A charged protein surface poses a chemical problem: a binder must shed water to grip it, yet charged side chains give up their water reluctantly. The target here, a putative transcriptional regulator from the Parcubacteria group, presents lysines, arginines and glutamates interspersed with small or hydrophobic residues. The binder is an antibody Fv, numbered sequentially along each chain. All structures and binding effects below are computed, and none is measured in a laboratory.

Target sequence: MSQVISKKTDKKIKNEPVCGKALARGLKIFGDTWTLFIINSLSSGEKRFCELQREVGDLNPVTLTNRLKTLEGEGFIDRKKEAIDKLSVSYLLTKKGRGMLPVLKKIESFAKQYV

Starting design: VH: EVQLVESGGDLVKPGGSLKLSCAASGFTFSYYEMSWVRQTPDKRLEWVATIASRSEETYYPDSVKGRFTISRDNAKNTLYLQMSSLKSEDSAMYYCARSKYYEAYFFDYWGQGTLVTVSA VL: DIVMTQSPSSLTVTAGEKVTMSCTSSQSLYDSDIGMNELTWYQQKPGQPPKVLIYWASFRESGVPDRFTGSGSGTDFTLTISSVQAEDLAVYYCQNGLSKPPTFGGGTKLELK

Structure prediction before any mutation:
Amino acid sequence: MSQVISKKTDKKIKNEPVCGKALARGLKIFGDTWTLFIINSLSSGEKRFCELQREVGDLNPVTLTNRLKTLEGEGFIDRKKEAIDKLSVSYLLTKKGRGMLPVLKKIESFAKQYV
Amino acid sequence: EVQLVESGGDLVKPGGSLKLSCAASGFTFSYYEMSWVRQTPDKRLEWVATIASRSEETYYPDSVKGRFTISRDNAKNTLYLQMSSLKSEDSAMYYCARSKYYEAYFFDYWGQGTLVTVSA
Amino acid sequence: DIVMTQSPSSLTVTAGEKVTMSCTSSQSLYDSDIGMNELTWYQQKPGQPPKVLIYWASFRESGVPDRFTGSGSGTDFTLTISSVQAEDLAVYYCQNGLSKPPTFGGGTKLELK
Repeated sequence: MSQVISKKTDKKIKNEPVCGKALARGLKIFGDTWTLFIINSLSSGEKRFCELQREVGDLNPVTLTNRLKTLEGEGFIDRKKEAIDKLSVSYLLTKKGRGMLPVLKKIESFAKQYV
Repeated sequence: EVQLVESGGDLVKPGGSLKLSCAASGFTFSYYEMSWVRQTPDKRLEWVATIASRSEETYYPDSVKGRFTISRDNAKNTLYLQMSSLKSEDSAMYYCARSKYYEAYFFDYWGQGTLVTVSA
Repeated sequence: DIVMTQSPSSLTVTAGEKVTMSCTSSQSLYDSDIGMNELTWYQQKPGQPPKVLIYWASFRESGVPDRFTGSGSGTDFTLTISSVQAEDLAVYYCQNGLSKPPTFGGGTKLELK
């Protein structure tokens, strides 16, 4: 709809789930398996697009690009590394992005016990 | 299986030089920050050097800065430590170590070590 | 540099006993960016390299038996072995992972009677 959501009276996707605002914001970013795989892959250090793609299970390039743009826009990854080759782009976790690593470890611990 | 195998330890005289190597296998070497950590005869552990996974960024404590150079060859899956101006206090078992997380200084895999003895 | 102090320097115990050892740091190891204490425990058995047991003060590395427990925060940390086994004969080291240089404690040697 060209109508901005301030007029966004369309009921389709604008209903918020019944949960706290912080949890809802977090789930919008991190409620996606591929996003968590990307963070896990970058936990060891910087990776180029194709290296990251392989490590997350050969994810569709468009999907990977969109997840990376979201993570970068939210400040969890950076893309400007010293890949001096003008054709190379590398990604790494920011300090803020590294804050997700304990969360991933808790998911893993829970899965080992109950899944 | 992650394996790190050090070599090049020897008996050398004070002022001498030595180059250590560490062969890595069982993981994608170029993805990981790598370090050297030494254990002196009194069993104390001391960090010696770190090199970033893809950059030439290197870090050293003051005790070895200017005398030791860490390097890597990602095509050969090999980490190196060039040591010069060796002193008796450099005598130790030298371990190659992998960092689990970027910039976290958490060494999740260690090699068997290679012994360096500096003696007149 | 952050100074890491371990005590006692050695312990002699009987198999099956509970063991507690201490590690203190000269500065807080709390990392506000990740919400964790950057404290690692290593086990070094005779003739072997160090092996990680516990990271972020209380997270057990994969394959480490449940009898190993890390606790504490800030500057004071504890490693506990709830029921010592023969294979736990080792030197235990704590390590600052918060800042360069990463520094190690002097170790606690565990021996069986």

Each step is built on and compared with the incumbent, the best design so far.

## Step 1: Two aromatic rings

Heavy-chain Y101, in CDR-H3, rests against target S43 and L101, while light-chain F59, in CDR-L2, lies along target K105 and K106. What happens with Y101M and F59L?

Result: Computed binding goes down sharply, and the model cannot place the antibody reliably. Flat rings may cover these surfaces better than aliphatic chains, though either mutation could be responsible.

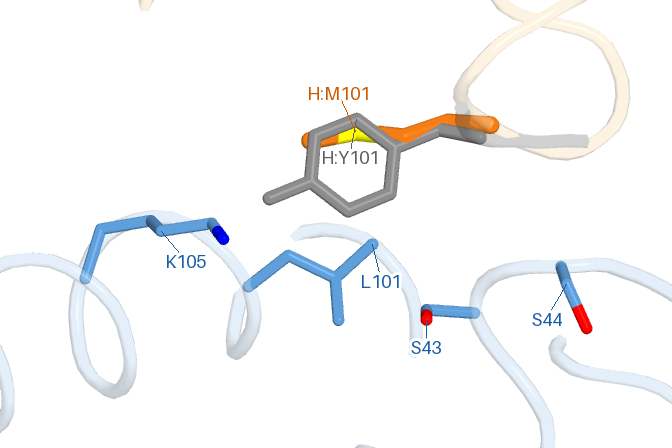
Heavy-chain Y101M near target S43 and L101, with the old side chain gray, the new one orange and target residues blue. These views use one predicted model apiece and draw its polar contacts as dashes; a bond that most other predictions lack is treated as absent in the text.

## Step 2: A hydroxyl and a proline

Heavy-chain Y31, in CDR-H1, makes a backbone hydrogen bond to target S44 and contacts K47, E51 and E55. Heavy-chain K100 grazes target S43 and S44. How do Y31F and K100P fare?

Result: The variant is far less likely to bind, by the model, and its placement is uncertain. Phenylalanine lacks a hydroxyl suited to charged neighbors, and proline may distort CDR-H3.

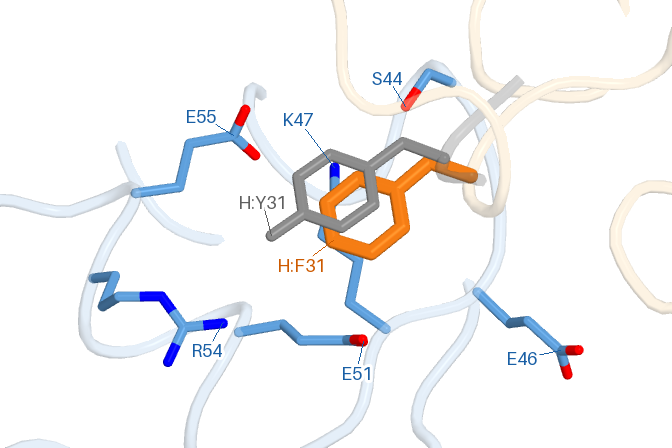
Heavy-chain Y31F, overlaid on the earlier pose, near target S44, K47, E51 and E55.

## Step 3: Peripheral serines

Heavy-chain S53 just reaches target E46, as light-chain S62 does target K112. Do S53T and S62P matter?

Result: The pair is predicted to weaken binding, leaving no dependable pose. Such faint contacts explain little, but both replacements could restrict their loops.

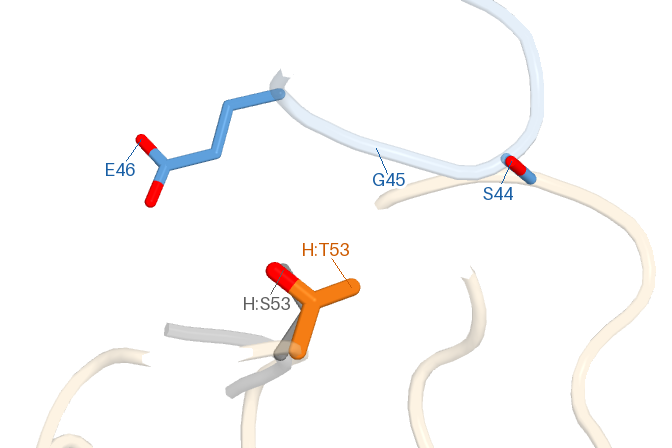
Heavy-chain S53T near target S44, G45 and E46.

## Step 4: Around an arginine

Heavy-chain E103 forms a salt bridge with target R98, and light-chain I34, in CDR-L1, leans on target R98 and G99. What do E103G and I34L do?

Result: The variant outperforms the incumbent in silico and replaces it. G103 has no persistent target contact, and L34 now meets target P102. A better hydrophobic fit or a freer CDR-H3 may outweigh the lost salt bridge.

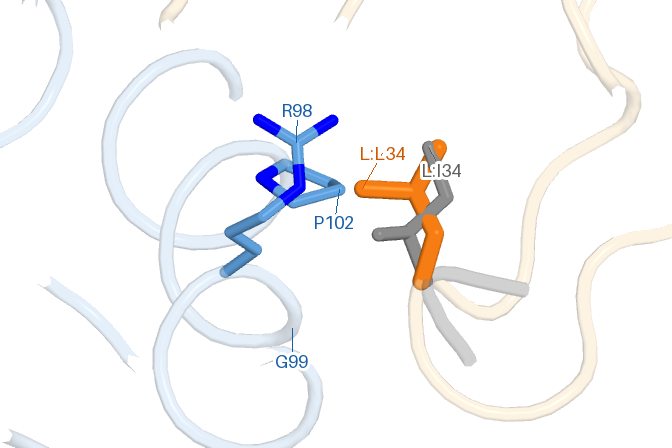
Light-chain I34L near target R98, G99 and P102.

## Step 5: Shorter acid, larger neighbor

Heavy-chain E33 and S53 only brush target S44 and E46, respectively. What follows from E33D and S53L?

Result: Computed binding goes down. D33 still skims S44, while L53 presses against target G45 and E46. Added contact need not help: leucine may deprive the glutamate of water, or the shorter acid may support its own loop less well.

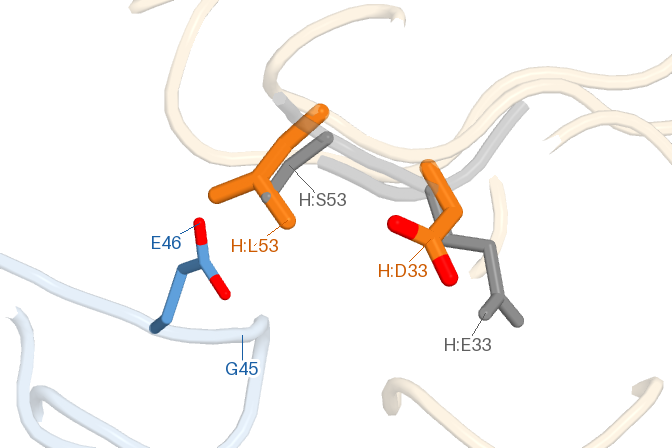
Heavy-chain S53L and E33D, with target G45 and E46.

## Step 6: Isoleucine and glutamate

Heavy-chain Y31 sits against target K47, E51 and E55, and heavy-chain G103 has no lasting partner. How does Y31I perform alongside the reversion G103E?

Result: These mutations are predicted to diminish binding greatly, and no clear pose emerges. Glutamate at 103 was compatible with a pose in the starting design, so suspicion falls on isoleucine, a poor match for charged surroundings.

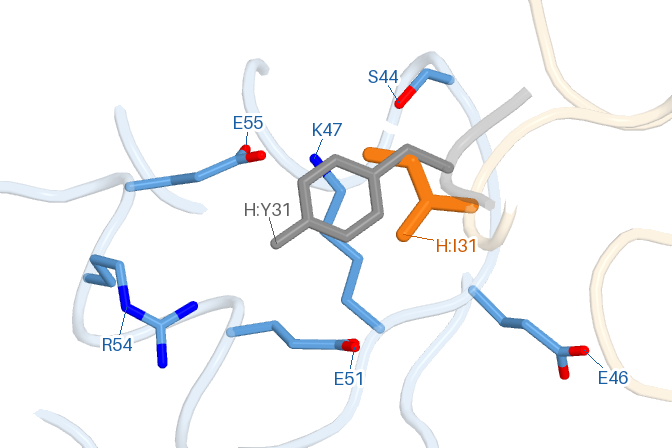
Heavy-chain Y31I near target S44, K47, E51 and E55.

## Step 7: Relocating a lysine

Heavy-chain K100 lies near the like charge of target K105, and heavy-chain S53 is just within reach of target E46. What comes of S53K and K100Y?

Result: The variant badly underperforms in silico, with no trustworthy placement. The charge changes look attractive on paper, but the larger residues may not fit, or K100 may help shape its loop.

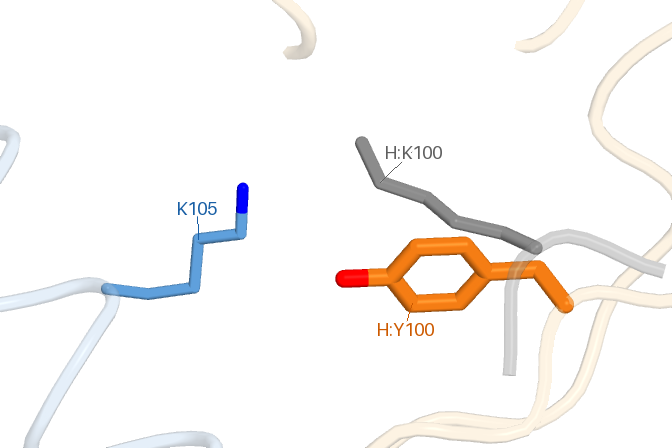
Heavy-chain K100Y, overlaid on the earlier pose, near target K105.

## Step 8: Trading polarity

Heavy-chain Y32 contacts target S44, and light-chain M36 contacts target P102. What is the effect of Y32F with M36E?

Result: The pair is predicted to strengthen binding and is carried forward. Both positions keep their partners, so contacts alone do not explain the gain. Glutamate may complement the lysine-rich helix around P102, although it shows no salt bridge.

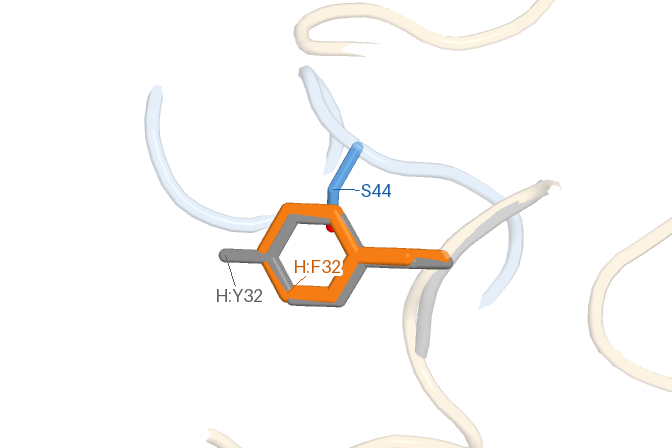
Heavy-chain Y32F beside target S44.

## Step 9: Introducing tyrosines

Light-chain L34 rests on target P102, while light-chain S62 skirts target K112. How do L34Y and S62Y compare?

Result: Computed binding goes down steeply, and the pose becomes uncertain. Position 34 accommodates isoleucine or leucine, but tyrosine may crowd the target helix. S62Y could also contribute.

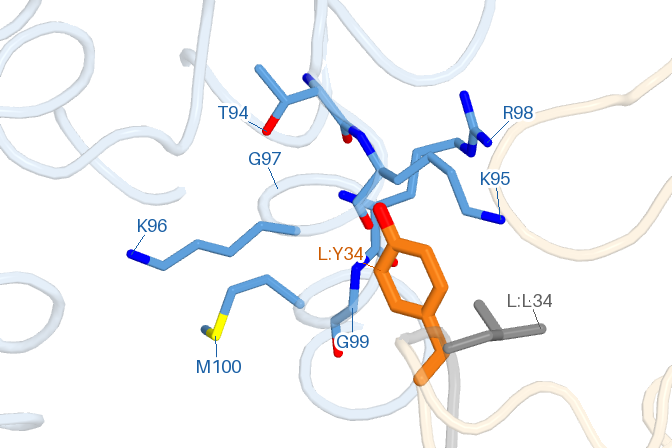
Light-chain L34Y, overlaid on the earlier pose, near target K95, R98 and G99.

## Step 10: Relocating an aspartate

Heavy-chain Y101 covers target S43 and L101, and light-chain D33 forms a salt bridge with target K95. What about Y101D and D33N?

Result: This design is much less likely to bind, by the model, which finds no settled pose. Aspartate probably suits the leucine surface poorly, and neutral asparagine cannot preserve a salt bridge.

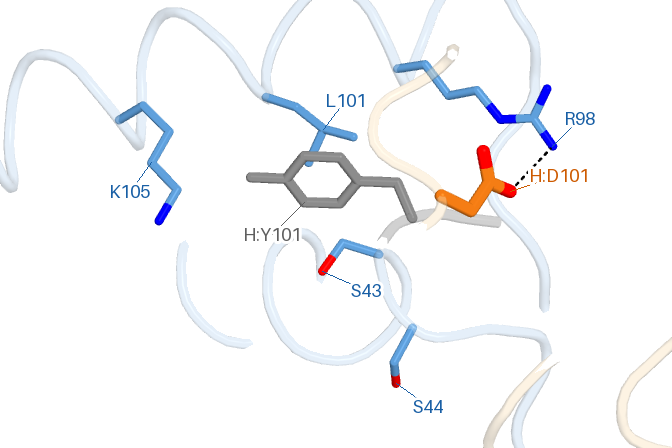
Heavy-chain Y101D near target S43, R98, L101 and K105.

## Step 11: Charges for rings

Heavy-chain Y102 hydrogen-bonds to target S43, backbone to backbone, and lies against G45 and L92. Light-chain W56 spans target L101, P102 and K105. What happens with Y102D and W56K?

Result: The mutations are predicted to weaken binding severely, with no reliable pose. Both put charge against largely nonpolar surfaces, and K56 may also repel K105.

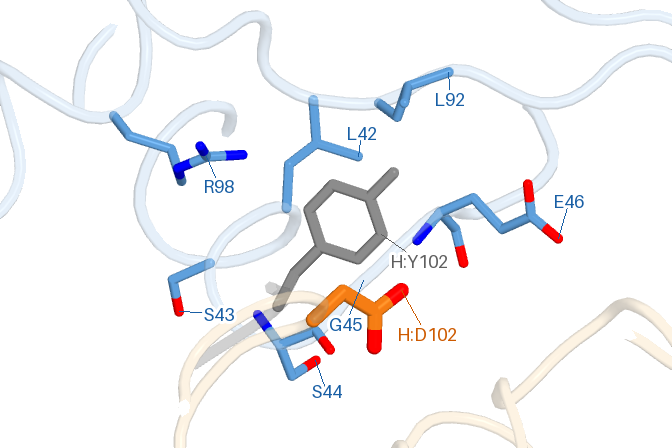
Heavy-chain Y102D, overlaid on the earlier pose, near target S43, G45 and L92.

## Step 12: Both second CDRs

Heavy-chain S55 lightly touches target E46 and K80. Light-chain F59 now covers target P102, K105 and K106. How do S55D and F59L fare?

Result: The variant underperforms in silico by a wide margin. D55 gains a salt bridge to K80 but sits near the like-charged E46, and L59 only grazes K105. Repulsion and lost coverage plausibly outweigh the new ion pair.

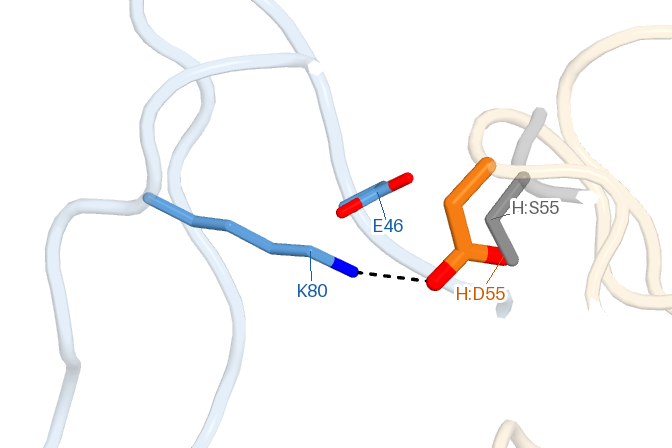
Heavy-chain S55D with target E46 and K80.

## Step 13: Two phenylalanines

Heavy-chain F32 meets target S44, and light-chain F59 meets target P102, K105 and K106. What if F59L comes with F32H?

Result: Computed binding goes down. H32 nearly loses S44, and L59 retains only K105. Every variant carrying F59L has lost ground, suggesting that the ring's breadth matters, though the mutation is never tested alone.

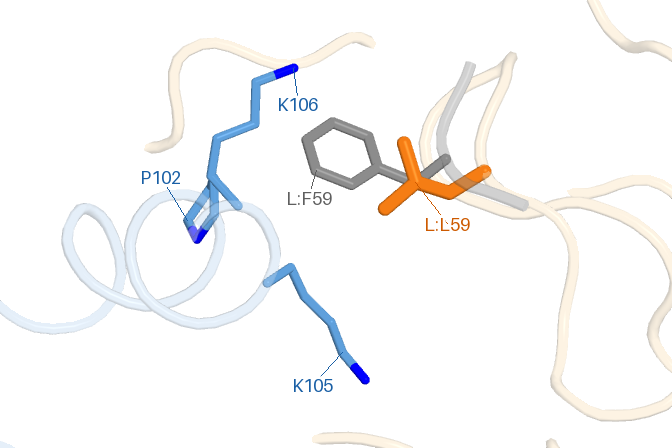
Light-chain F59L near target P102, K105 and K106.

## Step 14: Conservative substitutions

Heavy-chain E33 brushes target S44, while heavy-chain Y102 engages target S43, G45 and L92. What do E33D and Y102F change?

Result: They are predicted to diminish binding markedly. F102 keeps the tyrosine's contacts and D33 drifts off the target, hardly enough to explain the drop. E33D also appears in step 5, so the longer acid may have a structural role.

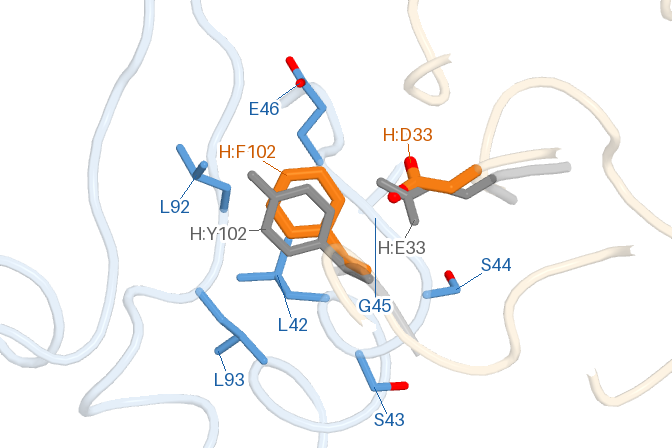
Heavy-chain Y102F and E33D, with target S43, S44, G45 and L92.

## Step 15: Adding phenylalanines

Heavy-chain R54, in CDR-H2, lies against target E46 and forms a salt bridge with E51, close to the like-charged R48. Light-chain framework residue Y55 skims target K105. How do R54F and Y55F perform?

Result: The design is less likely to bind, by the model. F54 stays against E46, both it and heavy-chain S55 gain backbone hydrogen bonds to that residue, and light-chain F55 settles onto K105. These gains apparently cannot repay the lost salt bridge.

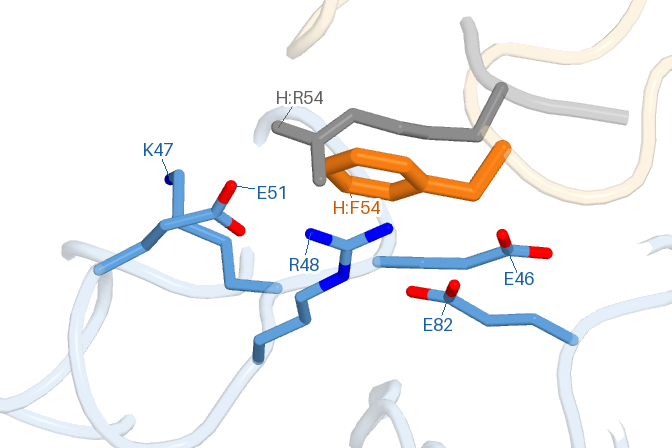
Heavy-chain R54F near target E46, R48 and E51.

## Step 16: Small residues in the third CDRs

Neither heavy-chain A104 nor light-chain G97 contacts the target consistently. What do A104S and G97S bring?

Result: The pair is predicted to boost binding and becomes the incumbent. S104 hydrogen-bonds to target R98, which also gains a backbone hydrogen bond from heavy-chain G103 and contact with light-chain L34. S97 remains off the target. Better accommodation of the arginine is the likely reason, though S97 could help indirectly.

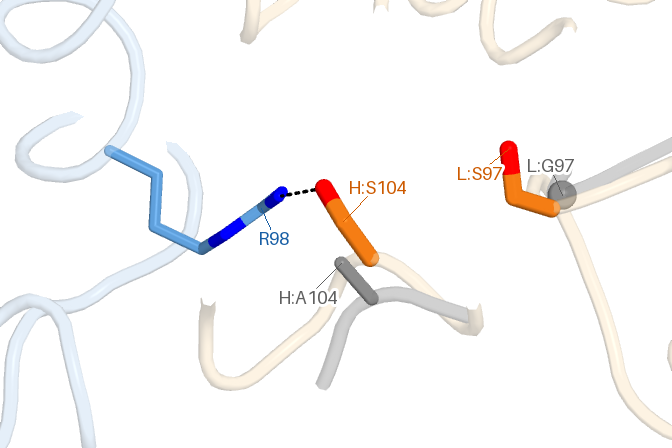
Heavy-chain A104S and light-chain G97S, with target R98.

## Step 17: Glutamine and methionine

Heavy-chain R54 pairs with target E51, and light-chain W56 covers target L101 and P102. What follows from R54Q and W56M?

Result: Computed binding goes down heavily, and the model loses a definite pose. Glutamine lacks the charge and methionine the broad ring, so either loss could matter.

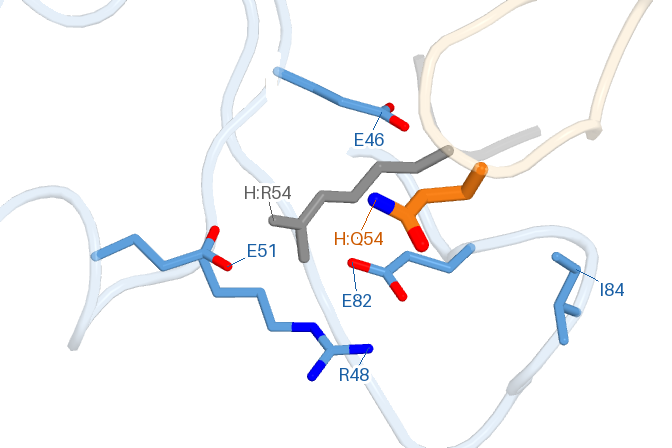
Heavy-chain R54Q, overlaid on the earlier pose, near target E46, R48 and E51.

## What the target wants

The best design comes from step 16 and carries heavy-chain Y32F, E103G and A104S with light-chain I34L, M36E and G97S. It far outperforms the start in silico, with a confidently modelled interface.

Final design: VH: EVQLVESGGDLVKPGGSLKLSCAASGFTFSYFEMSWVRQTPDKRLEWVATIASRSEETYYPDSVKGRFTISRDNAKNTLYLQMSSLKSEDSAMYYCARSKYYGSYFFDYWGQGTLVTVSA VL: DIVMTQSPSSLTVTAGEKVTMSCTSSQSLYDSDLGENELTWYQQKPGQPPKVLIYWASFRESGVPDRFTGSGSGTDFTLTISSVQAEDLAVYYCQNSLSKPPTFGGGTKLELK

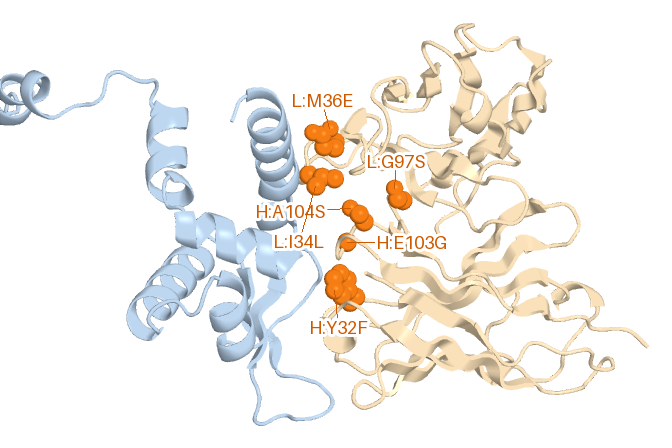
The final complex, with the target pale blue, the binder pale orange and side chains that differ from the start as orange spheres.

Because mutations come in pairs, single-position preferences remain inferences. The predictions favor broad aromatics over the target's nonpolar patches: heavy-chain Y101 and Y102 around target S43, G45, L92 and L101, and light-chain W56 and F59 around target L101, P102 and the neighboring lysines. Light-chain L34 supplies a more compact hydrophobic contact, with E36 alongside P102.

Target R98 appears to want a ring of polar partners: hydrogen bonds from heavy-chain S104 and backbone groups at 102 and 103, plus salt bridges from light-chain D31 and E38. On the acidic side, the predictions favor heavy-chain R54 opposite target E51, with Y31 and F32 against target S44.

They disfavor replacing the interface rings with aliphatic or charged residues, enlarging heavy-chain S53, shortening heavy-chain E33 and placing an acid beside target E46. Extra contacts seem worthwhile only when the existing ones survive.